Antibody Fv mutants modelled against a Bacillota cupin domain

The target was a cupin domain from Bacillota.

Target sequence: MVVKLNNMEKQVRSELKGGKGDIHFLNCVSKDTIPNCRLLSYMTIPPEGSIGEHEHVEETECYVIKSGKGVVIDNGKKIDISAGDVVITGNGDVHSVINTENEDLEILAFIVLN

Starting Fv, numbered sequentially along each chain: VH: QVQLQESGPGLVKPSETLSLTCTVSGFSGNRGLRHWVRQAPGKGLEWLGVIRRGGKTNYNTPFTSRLTISVDTSKNQFSLKLSSVTAADTAVYYCARTDDDDGEHWGQGTLVTVSS VL: EIVLTQSPDFQSVTPKEKVTITCRASQSVYFVLHWYQQKPDQSPKLLIKHANTLESGIPSRFSGSGSGTDFTLTINSLEAEDAATYYCQQRLEDPWTFGQGTKLEIK

Predicted complex (target, then binder):
């Protein structure tokens, strides 16, 4: 099965998880397409955009940073991120993501159910 | 619709443990950040610590050895314990909850006086 | 720990005037700065989140600006009910910290 970029669902989420700005999603698959995976999406966080602090319980979220730079708040600790970095959050951990630059922060995100 | 209310003794003797409970209504479950803030008379706000939905706690540095924050989800409550109190711990204590769906809510505050 | 310094500590103000309160952070907090209002004998109330986003139900005469280390809360056309103490707060990282407060009183 191949999902073409032009066929991916576009979605905009404002103030996602209590963050700032509009987060642009390209949803690669529906939640029922891949077993135990409820999200596989490209996310674009604009300058001064953020995803607010949120928790993952009985699941693991992975961010692969495709381009740009930013900050993850990992259980209250600030950690710099840049292209190539991988952020993994699960087991009741909480995180938020902040775009600190004047260019888009582009992330491949997926969530695996435990 | 979400409401928070602090409860506990208003007077605590020096060297004893200050214990407060925050009761949450209009919401059930373990979602949200739960934190405590205090304000000494005539002074500013001081963040004490947080318990996150995953049960992880972080405390402000002066309190790391004396402070415990815990959650009882069966009663929709979270609690503060501050051991070895002195007169410097006299303050109004606020509980607060922050959630991405419900916003931010504060209790009305409760004065705790540490005195012999 | 990130220290927030507000200015002024106190200001006596007249209704309908424009009021400006500043907050300076000891290091960049990007836009992760919030403003609170606390009236006498009341709990703090969130006014502005993320430097410039007005919380639901807050009058439009309140606004916030700034990023990095320098932030401003502005009250356009002050009303008598705005007499309160105002605090900035950062939530970039633990411990969350407040500024020392700015008290506004009505002349």
């Amino acid at each position: 099965m191949v999902v073409k970029l032009n066929n991916m669902e576009k979605q905009v989420r404002s103030e996602l998880k209590g963050g700032k700005g509009d987060i642009h999603f390209l949803n690669c698959v529906s939640k029922d397409t891949i077993p135990n995976c409820r999200l596989l999406s490209y996310m674009t966080i604009p300058p001064e955009g953020s995803i607010g602090e949120h928790e993952h319980v009985e699941e693991t979220e992975c961010y692969v940073i495709k381009s740009g730079k930013g900050v993850v708040i990992d259980n209250g600790k600030k950690i710099d991120i840049s292209a190539g970095d991988v952020v993994i959050t699960g087991n009741g951990d909480v995180h938020s993501v902040i775009n600190t630059e004047n260019e888009d922060l582009e992330i491949l995100a997926f969530i695996v159910l435990n | 619709q979400v409401q928070l209310q602090e409860s506990g003794p208003g007077l605590v003797k020096p060297s004893e443990t200050l214990s407060l409970t925050c009761t949450v209504s209009g919401f059930s479950g373990n979602r949200g950040l739960r934190h405590w803030v205090r304000q000494a008379p005539g002074k500013g706000l001081e963040w004490l610590g947080v318990i996150r939905r995953g049960g992880k706690t972080n405390y402000n540095t002066p309190f790391t050895s004396r402070l415990t924050i815990s959650v009882d989800t069966s009663k929709n409550q979270f609690s503060l314990k501050l051991s070895s109190v002195t007169a410097a711990d006299t303050a109004v204590y606020y509980c607060a909850r922050t959630d991405d769906d419900d916003g931010e809510h504060w209790g009305q505050g409760t004065l705790v006086t540490v005195s012999s | 720990e990130i220290v927030l310094t507000q200015s002024p500590d106190f200001q006596s103000v007249t209704p309908k005037e424009k009021v400006t309160i500043t907050c300076r952070a000891s290091q960049s907090v990007y836009f992760v700065l919030h403003w609170y209002q606390q009236k006498p004998d009341q709990s703090p109330k969130l006014l502005i989140k993320h430097a410039n986003t007005l919380e639901s139900g807050i009058p439009s005469r309140f606004s916030g600006s700034g990023s990095g280390t320098d932030f401003t809360l502005t009250i356009n056309s002050l009303e008598a009910e705005d007499a309160a103490t105002y605090y900035c707060q950062q939530r970039l990282e633990d411990p969350w910290t407040f500024g020392q407060g700015t008290k506004l009183e009505i002349k």

All structures were computed, and the binding outcomes are predictions drawn from them, not measurements.

1. The mutant combining heavy-chain R52F with light-chain F31N showed a loss of predicted affinity against the starting baseline. Heavy-chain F52 still lay against target N75 and V94 but could not replace the arginine's salt bridge to target E53. Light-chain F31 had covered target K20, E48, G49, S50 and I98, whereas the smaller, polar asparagine made only a hydrogen bond to the target G18 backbone. The Fv also shifted, separating heavy-chain D100 from target K17. Either mutation could have caused the loss, and neither was kept.

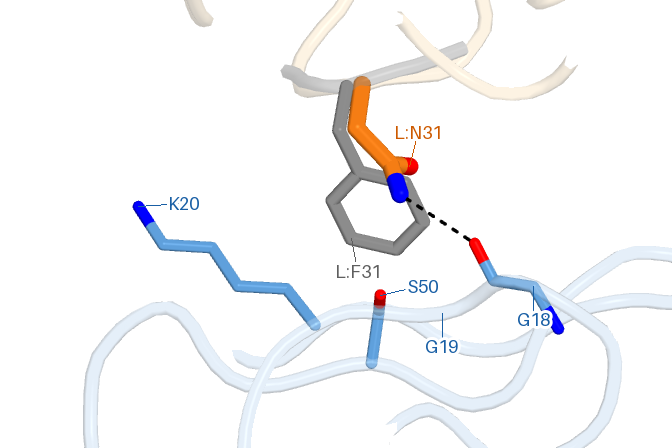
Light-chain F31N near target G18, G19, K20 and S50, with the old binder laid onto the new pose, the old side chain gray, the new one orange and target residues blue. Only one of the repeated predictions is pictured each time, with dashes for its possible hydrogen bonds; the description keeps to bonds found in a majority of the models.

2. The heavy-chain R52I mutant was expected to bind far less tightly than the baseline. The arginine had paired with target E53 and rested against N75 and V94, but with isoleucine the Fv could not be placed reliably. A short, branched, uncharged side chain probably lacked both the charge for the salt bridge and the reach that had let phenylalanine preserve the packing.

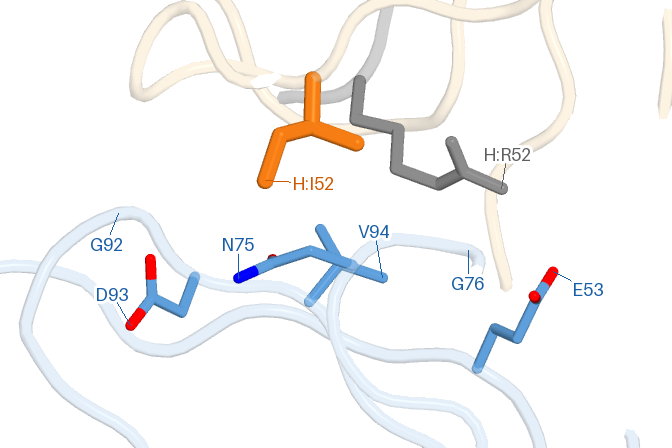
Heavy-chain R52I with target E53, N75, D93 and V94.

3. The mutant carrying light-chain Y30R and V32W was predicted to lose much of the baseline's affinity. Light-chain Y30 had contacted target V71 and T100, and light-chain V32 had met target I98, together covering a largely nonpolar patch. No dependable binding geometry emerged for the mutant. The added charge or the much larger tryptophan may have fitted this patch poorly, but the pair did not separate those effects.

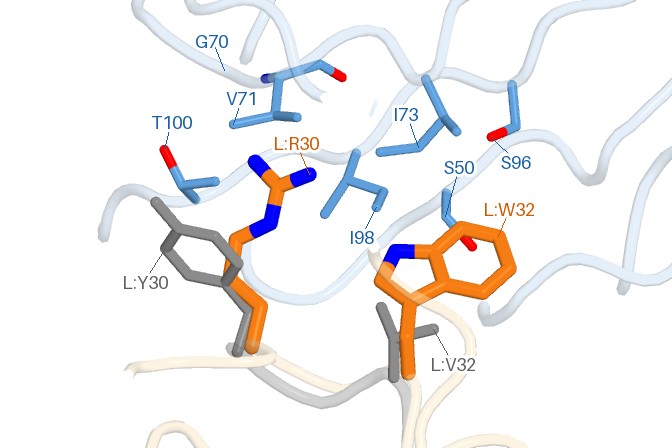
Light-chain Y30R and V32W, laid onto the earlier design's pose, with target V71, I98 and T100.

4. Heavy-chain N58D had essentially no effect on predicted binding. The asparagine had formed a hydrogen bond with the backbone of target N75, while aspartate, which lacks the amide donor, made no lasting contact. That bond therefore appeared to contribute little, and the baseline stayed unchanged.

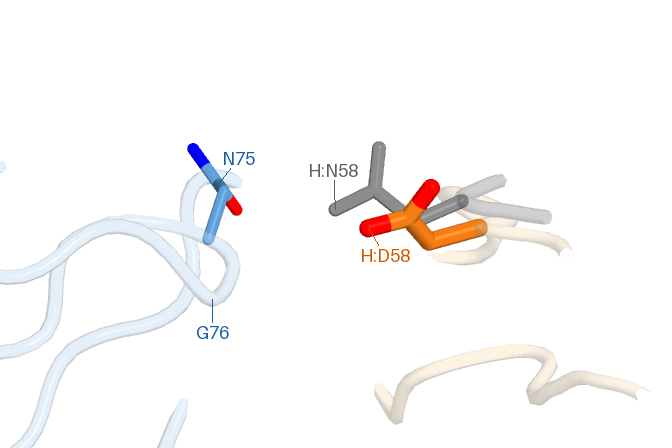
Heavy-chain N58D beside target N75 and G76.

5. With light-chain Y30R introduced alone, the baseline remained by far the better predicted binder. Tyrosine's packing against target V71 and T100 gave way to a complex too uncertain to interpret. This mutation was thus enough to produce a large loss without light-chain V32W, whose own effect remained unknown. The surface probably suited a flat aromatic ring better than a flexible, charged side chain.

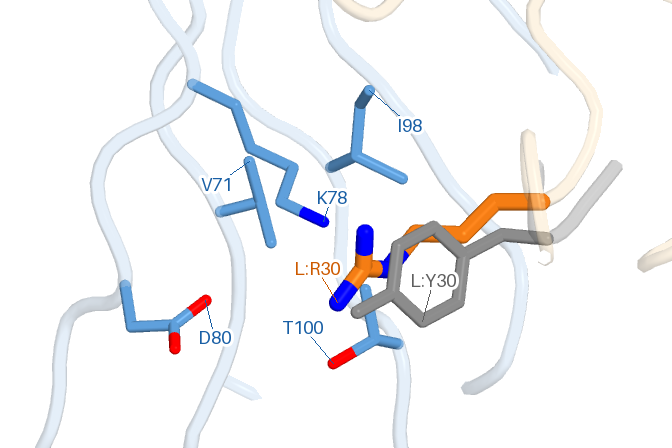
Light-chain Y30R with target V71, K78, D80 and T100.

6. Heavy-chain K56N together with light-chain N52W yielded an Fv modelled to grip the target far less firmly than the baseline. Heavy-chain K56 had formed a salt bridge with target D93, and light-chain N52 had hydrogen-bonded to target K20. The mutant had no well-defined position on the target. Removing the positive charge and replacing a small polar group with a bulky ring were both plausible causes, and neither was tested alone.

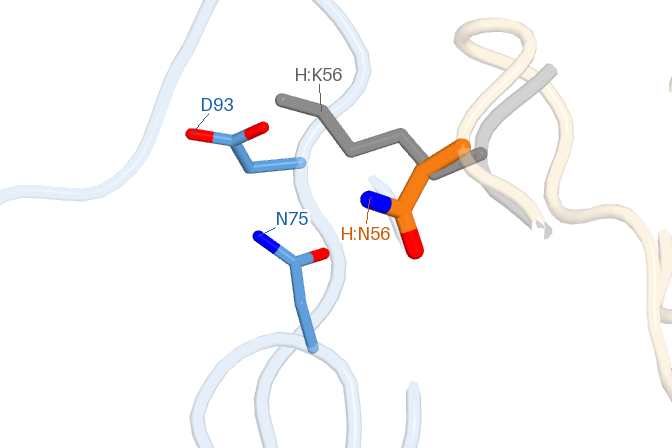
Heavy-chain K56N near target N75 and D93.

7. Light-chain E93H led to a large loss of predicted affinity. Both glutamate and histidine lay against target K78, and the only contact lost was elsewhere, the salt bridge between heavy-chain D100 and target K17. A negative charge beside the target lysine may have been useful, but the contacts did not explain the size of the loss.

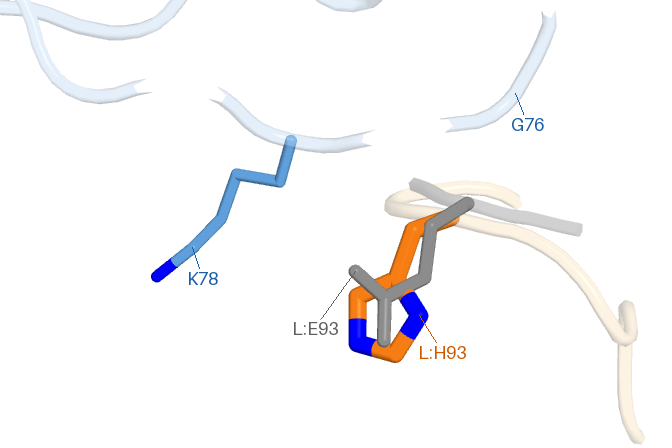
Light-chain E93H beside target G76 and K78.

8. The mutant with heavy-chain G54N and D100L was expected to bind more tightly than the baseline. Glycine had offered only a backbone hydrogen bond to target G92. Asparagine packed against that residue and hydrogen-bonded to target D93 and the backbones of N91 and G92, a good use of an amide that can both donate and accept. Leucine gave up the aspartate's salt bridge to target K17 and settled against target E53 and H54, while light-chain L92 lost contact with target I73. The gain could not be assigned to either mutation alone, and both entered the new baseline.

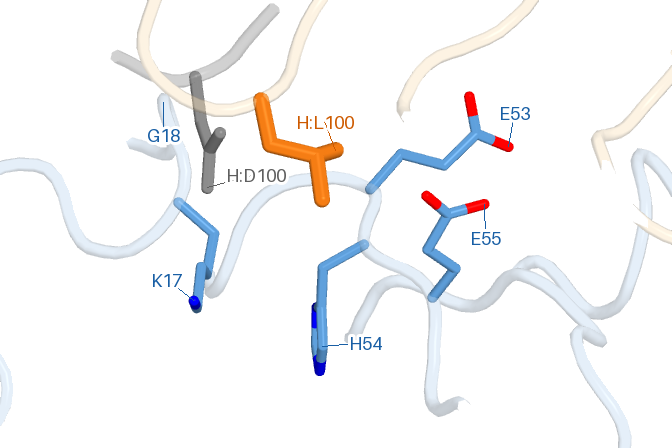
Heavy-chain D100L with target K17, E53 and H54.

9. The light-chain H50D mutant was predicted to lose affinity sharply relative to this new baseline. Histidine had hydrogen-bonded to the target G18 backbone, lain against target K20 and bonded to that lysine through its own backbone. Aspartate only grazed these residues. Light-chain F31 also lost target G49, light-chain V32 lost target I98, and heavy-chain L33 lost target E53. Despite the nearby lysine, a short carboxylate seemed a poor substitute for a side chain that could cover this loop.

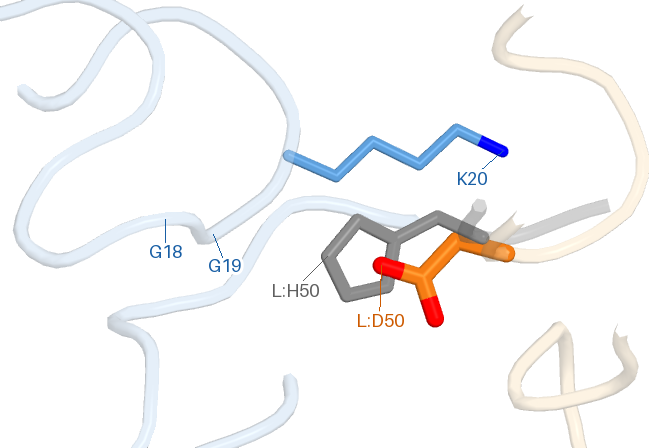
Light-chain H50D with target G18, G19 and K20.

10. Light-chain W96R was computed to be favorable for binding. Tryptophan had scarcely reached target E53, whereas arginine formed a salt bridge with it. The gain probably came from placing a long, positively charged side chain within reach of the carboxylate, since no other contact changed. The mutation was carried forward into the baseline.

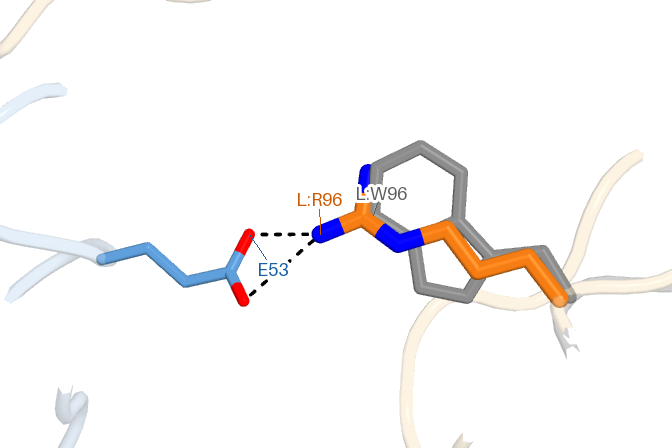
Light-chain W96R and target E53.

11. With light-chain H50L in place, the baseline was about matched in predicted binding. Like histidine, leucine lay against target G19 and K20 and hydrogen-bonded to K20 through its backbone. The salt bridge from light-chain K49 to target E15 disappeared at no evident net cost. Set beside the aspartate mutant, this suggested that the position needed uncharged bulk more than the imidazole itself. The baseline retained histidine.

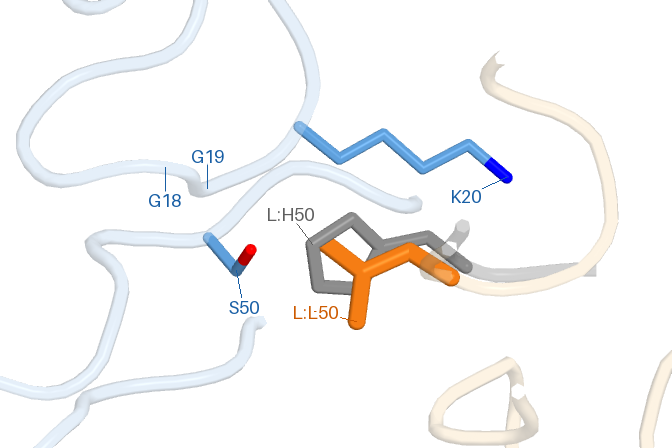
Light-chain H50L with target G18, G19, K20 and S50.

12. Light-chain D94Y yielded an Fv predicted to hold the target less firmly than the baseline. Tyrosine preserved the aspartate's packing and backbone hydrogen bond with target G76, and added contact with target N75 and E53, including a hydrogen bond to the latter. Other contacts formed elsewhere, but heavy-chain N54 and N58 lost their bonds to the backbones of target G92 and N75, respectively. Accommodating the ring may have disturbed the heavy chain's fit, although the contacts alone did not account for the loss.

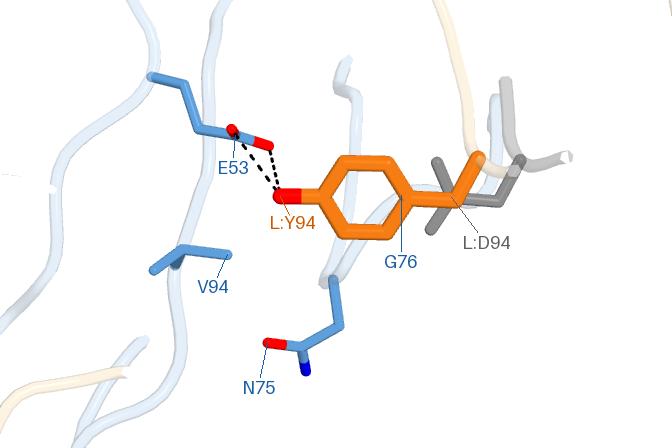
Light-chain D94Y among target E53, N75, G76 and V94.

13. Heavy-chain N54H brought a loss of predicted affinity. Histidine kept the packing and hydrogen bond at target G92 but lacked the asparagine's bonds to target N91 and D93. Nearby, heavy-chain R52 exchanged its hydrogen bonds to target N75 for a salt bridge with target E53, and heavy-chain L33 left target V94. The compact amide apparently matched this cluster of polar groups better than the ring did, and it stayed in the baseline.

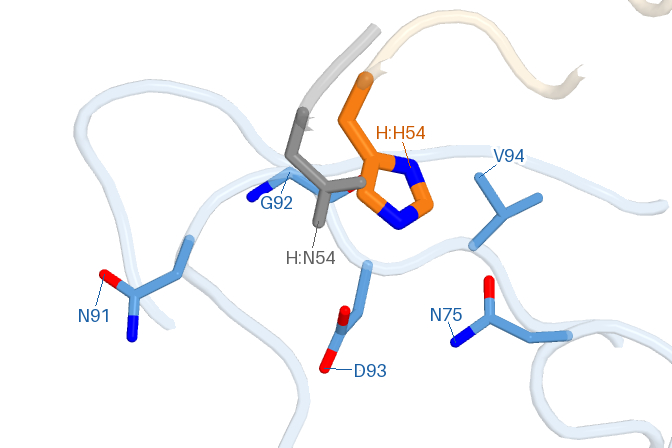
Heavy-chain N54H with target N75, N91, G92 and D93.

14. The mutant pairing heavy-chain G32R with N54H was expected to bind less tightly than the baseline. The glycine backbone had hydrogen-bonded to target E55, but arginine found no stable partner despite its complementary charge. Histidine rested against target V57 and G92 with none of the asparagine's hydrogen bonds. Because heavy-chain N54H had already been unfavorable alone, the result showed only that the arginine did not rescue it.

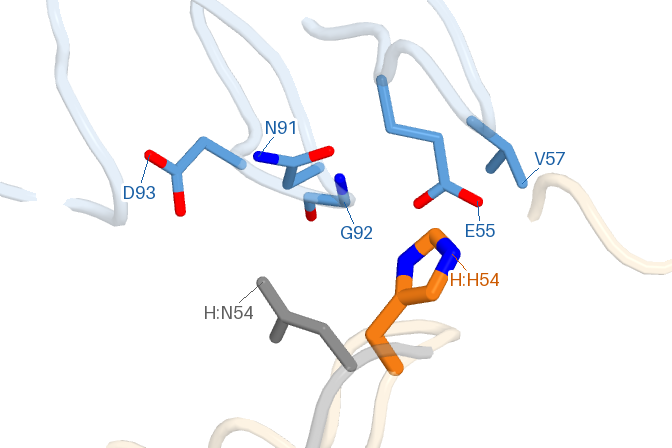
Heavy-chain N54H in the double mutant, with target E55, V57, N91, G92 and D93.

15. The light-chain F31V mutant was predicted to lose affinity for the target. In the baseline, phenylalanine spanned target K20, E48, S50 and I98. Valine retained the loop residues K20 and E48 but no longer reached the strand residues S50 and I98. Hydrophobic character alone thus seemed insufficient without the ring's size, consistent with the packing lost earlier with asparagine.

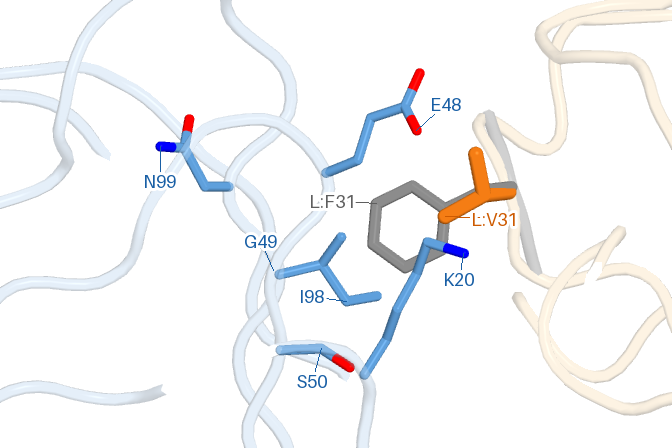
Light-chain F31V with target K20, E48, S50 and I98.

16. Heavy-chain L100Y had a favorable effect on modelled binding. In the baseline, leucine touched only target H54, whereas tyrosine lay against both H54 and K17. The larger aromatic side chain probably helped by bridging the strand and loop that carry these residues, recovering contact with the lysine without a salt bridge. The mutation was kept.

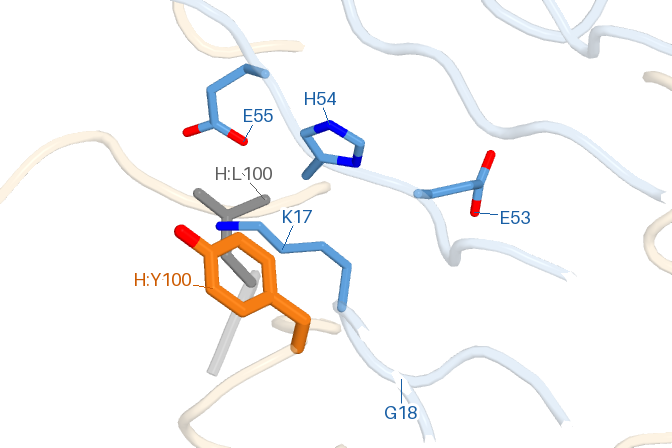
Heavy-chain L100Y with target K17, E53 and H54.

The best design overall carried heavy-chain G54N and D100Y and light-chain W96R. It was predicted to bind far better than the starting Fv, and its interface was modelled with confidence.

Final sequence: VH: QVQLQESGPGLVKPSETLSLTCTVSGFSGNRGLRHWVRQAPGKGLEWLGVIRRNGKTNYNTPFTSRLTISVDTSKNQFSLKLSSVTAADTAVYYCARTDYDDGEHWGQGTLVTVSS VL: EIVLTQSPDFQSVTPKEKVTITCRASQSVYFVLHWYQQKPDQSPKLLIKHANTLESGIPSRFSGSGSGTDFTLTINSLEAEDAATYYCQQRLEDPRTFGQGTKLEIK

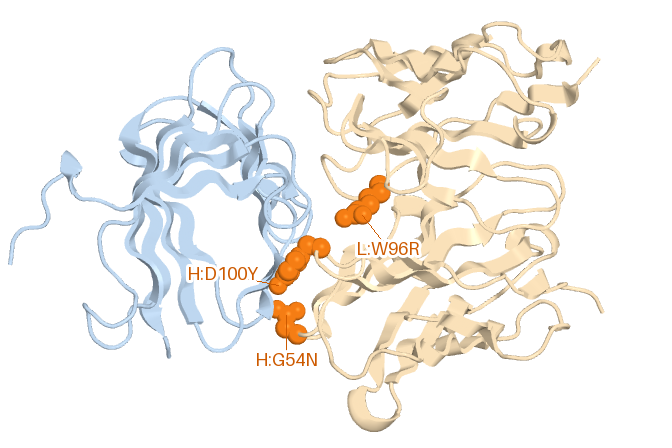
The whole final complex, with the target pale blue, the binder pale orange and the side chains that differ from the start shown as orange spheres.

Taken together, the predictions favored positive side chains facing the target's acidic residues: light-chain R96 at target E53, heavy-chain R53 at target E55 and heavy-chain K56 at target D93, although only the first was tested in isolation. They also favored arginine at heavy-chain 52, which in the final complex engaged target N75 and V94, and a compact amide at heavy-chain 54 to bond with target N91, G92 and D93. Aromatic rings were preferred at heavy-chain 100, against target K17 and H54, at light-chain 31, across target K20, E48, S50 and I98, and at light-chain 30, beside target T100. Light-chain 50 accepted histidine or leucine against target G19 and K20, and heavy-chain 58 tolerated aspartate.

The predictions argued against shortening heavy-chain R52 or light-chain F31, and against placing arginine at light-chain 30, aspartate at light-chain 50 or histidine at heavy-chain 54. Rings were not helpful everywhere, since the acidic light-chain E93 and D94 were preferred to histidine and tyrosine, respectively, even though the tyrosine touched more of the target.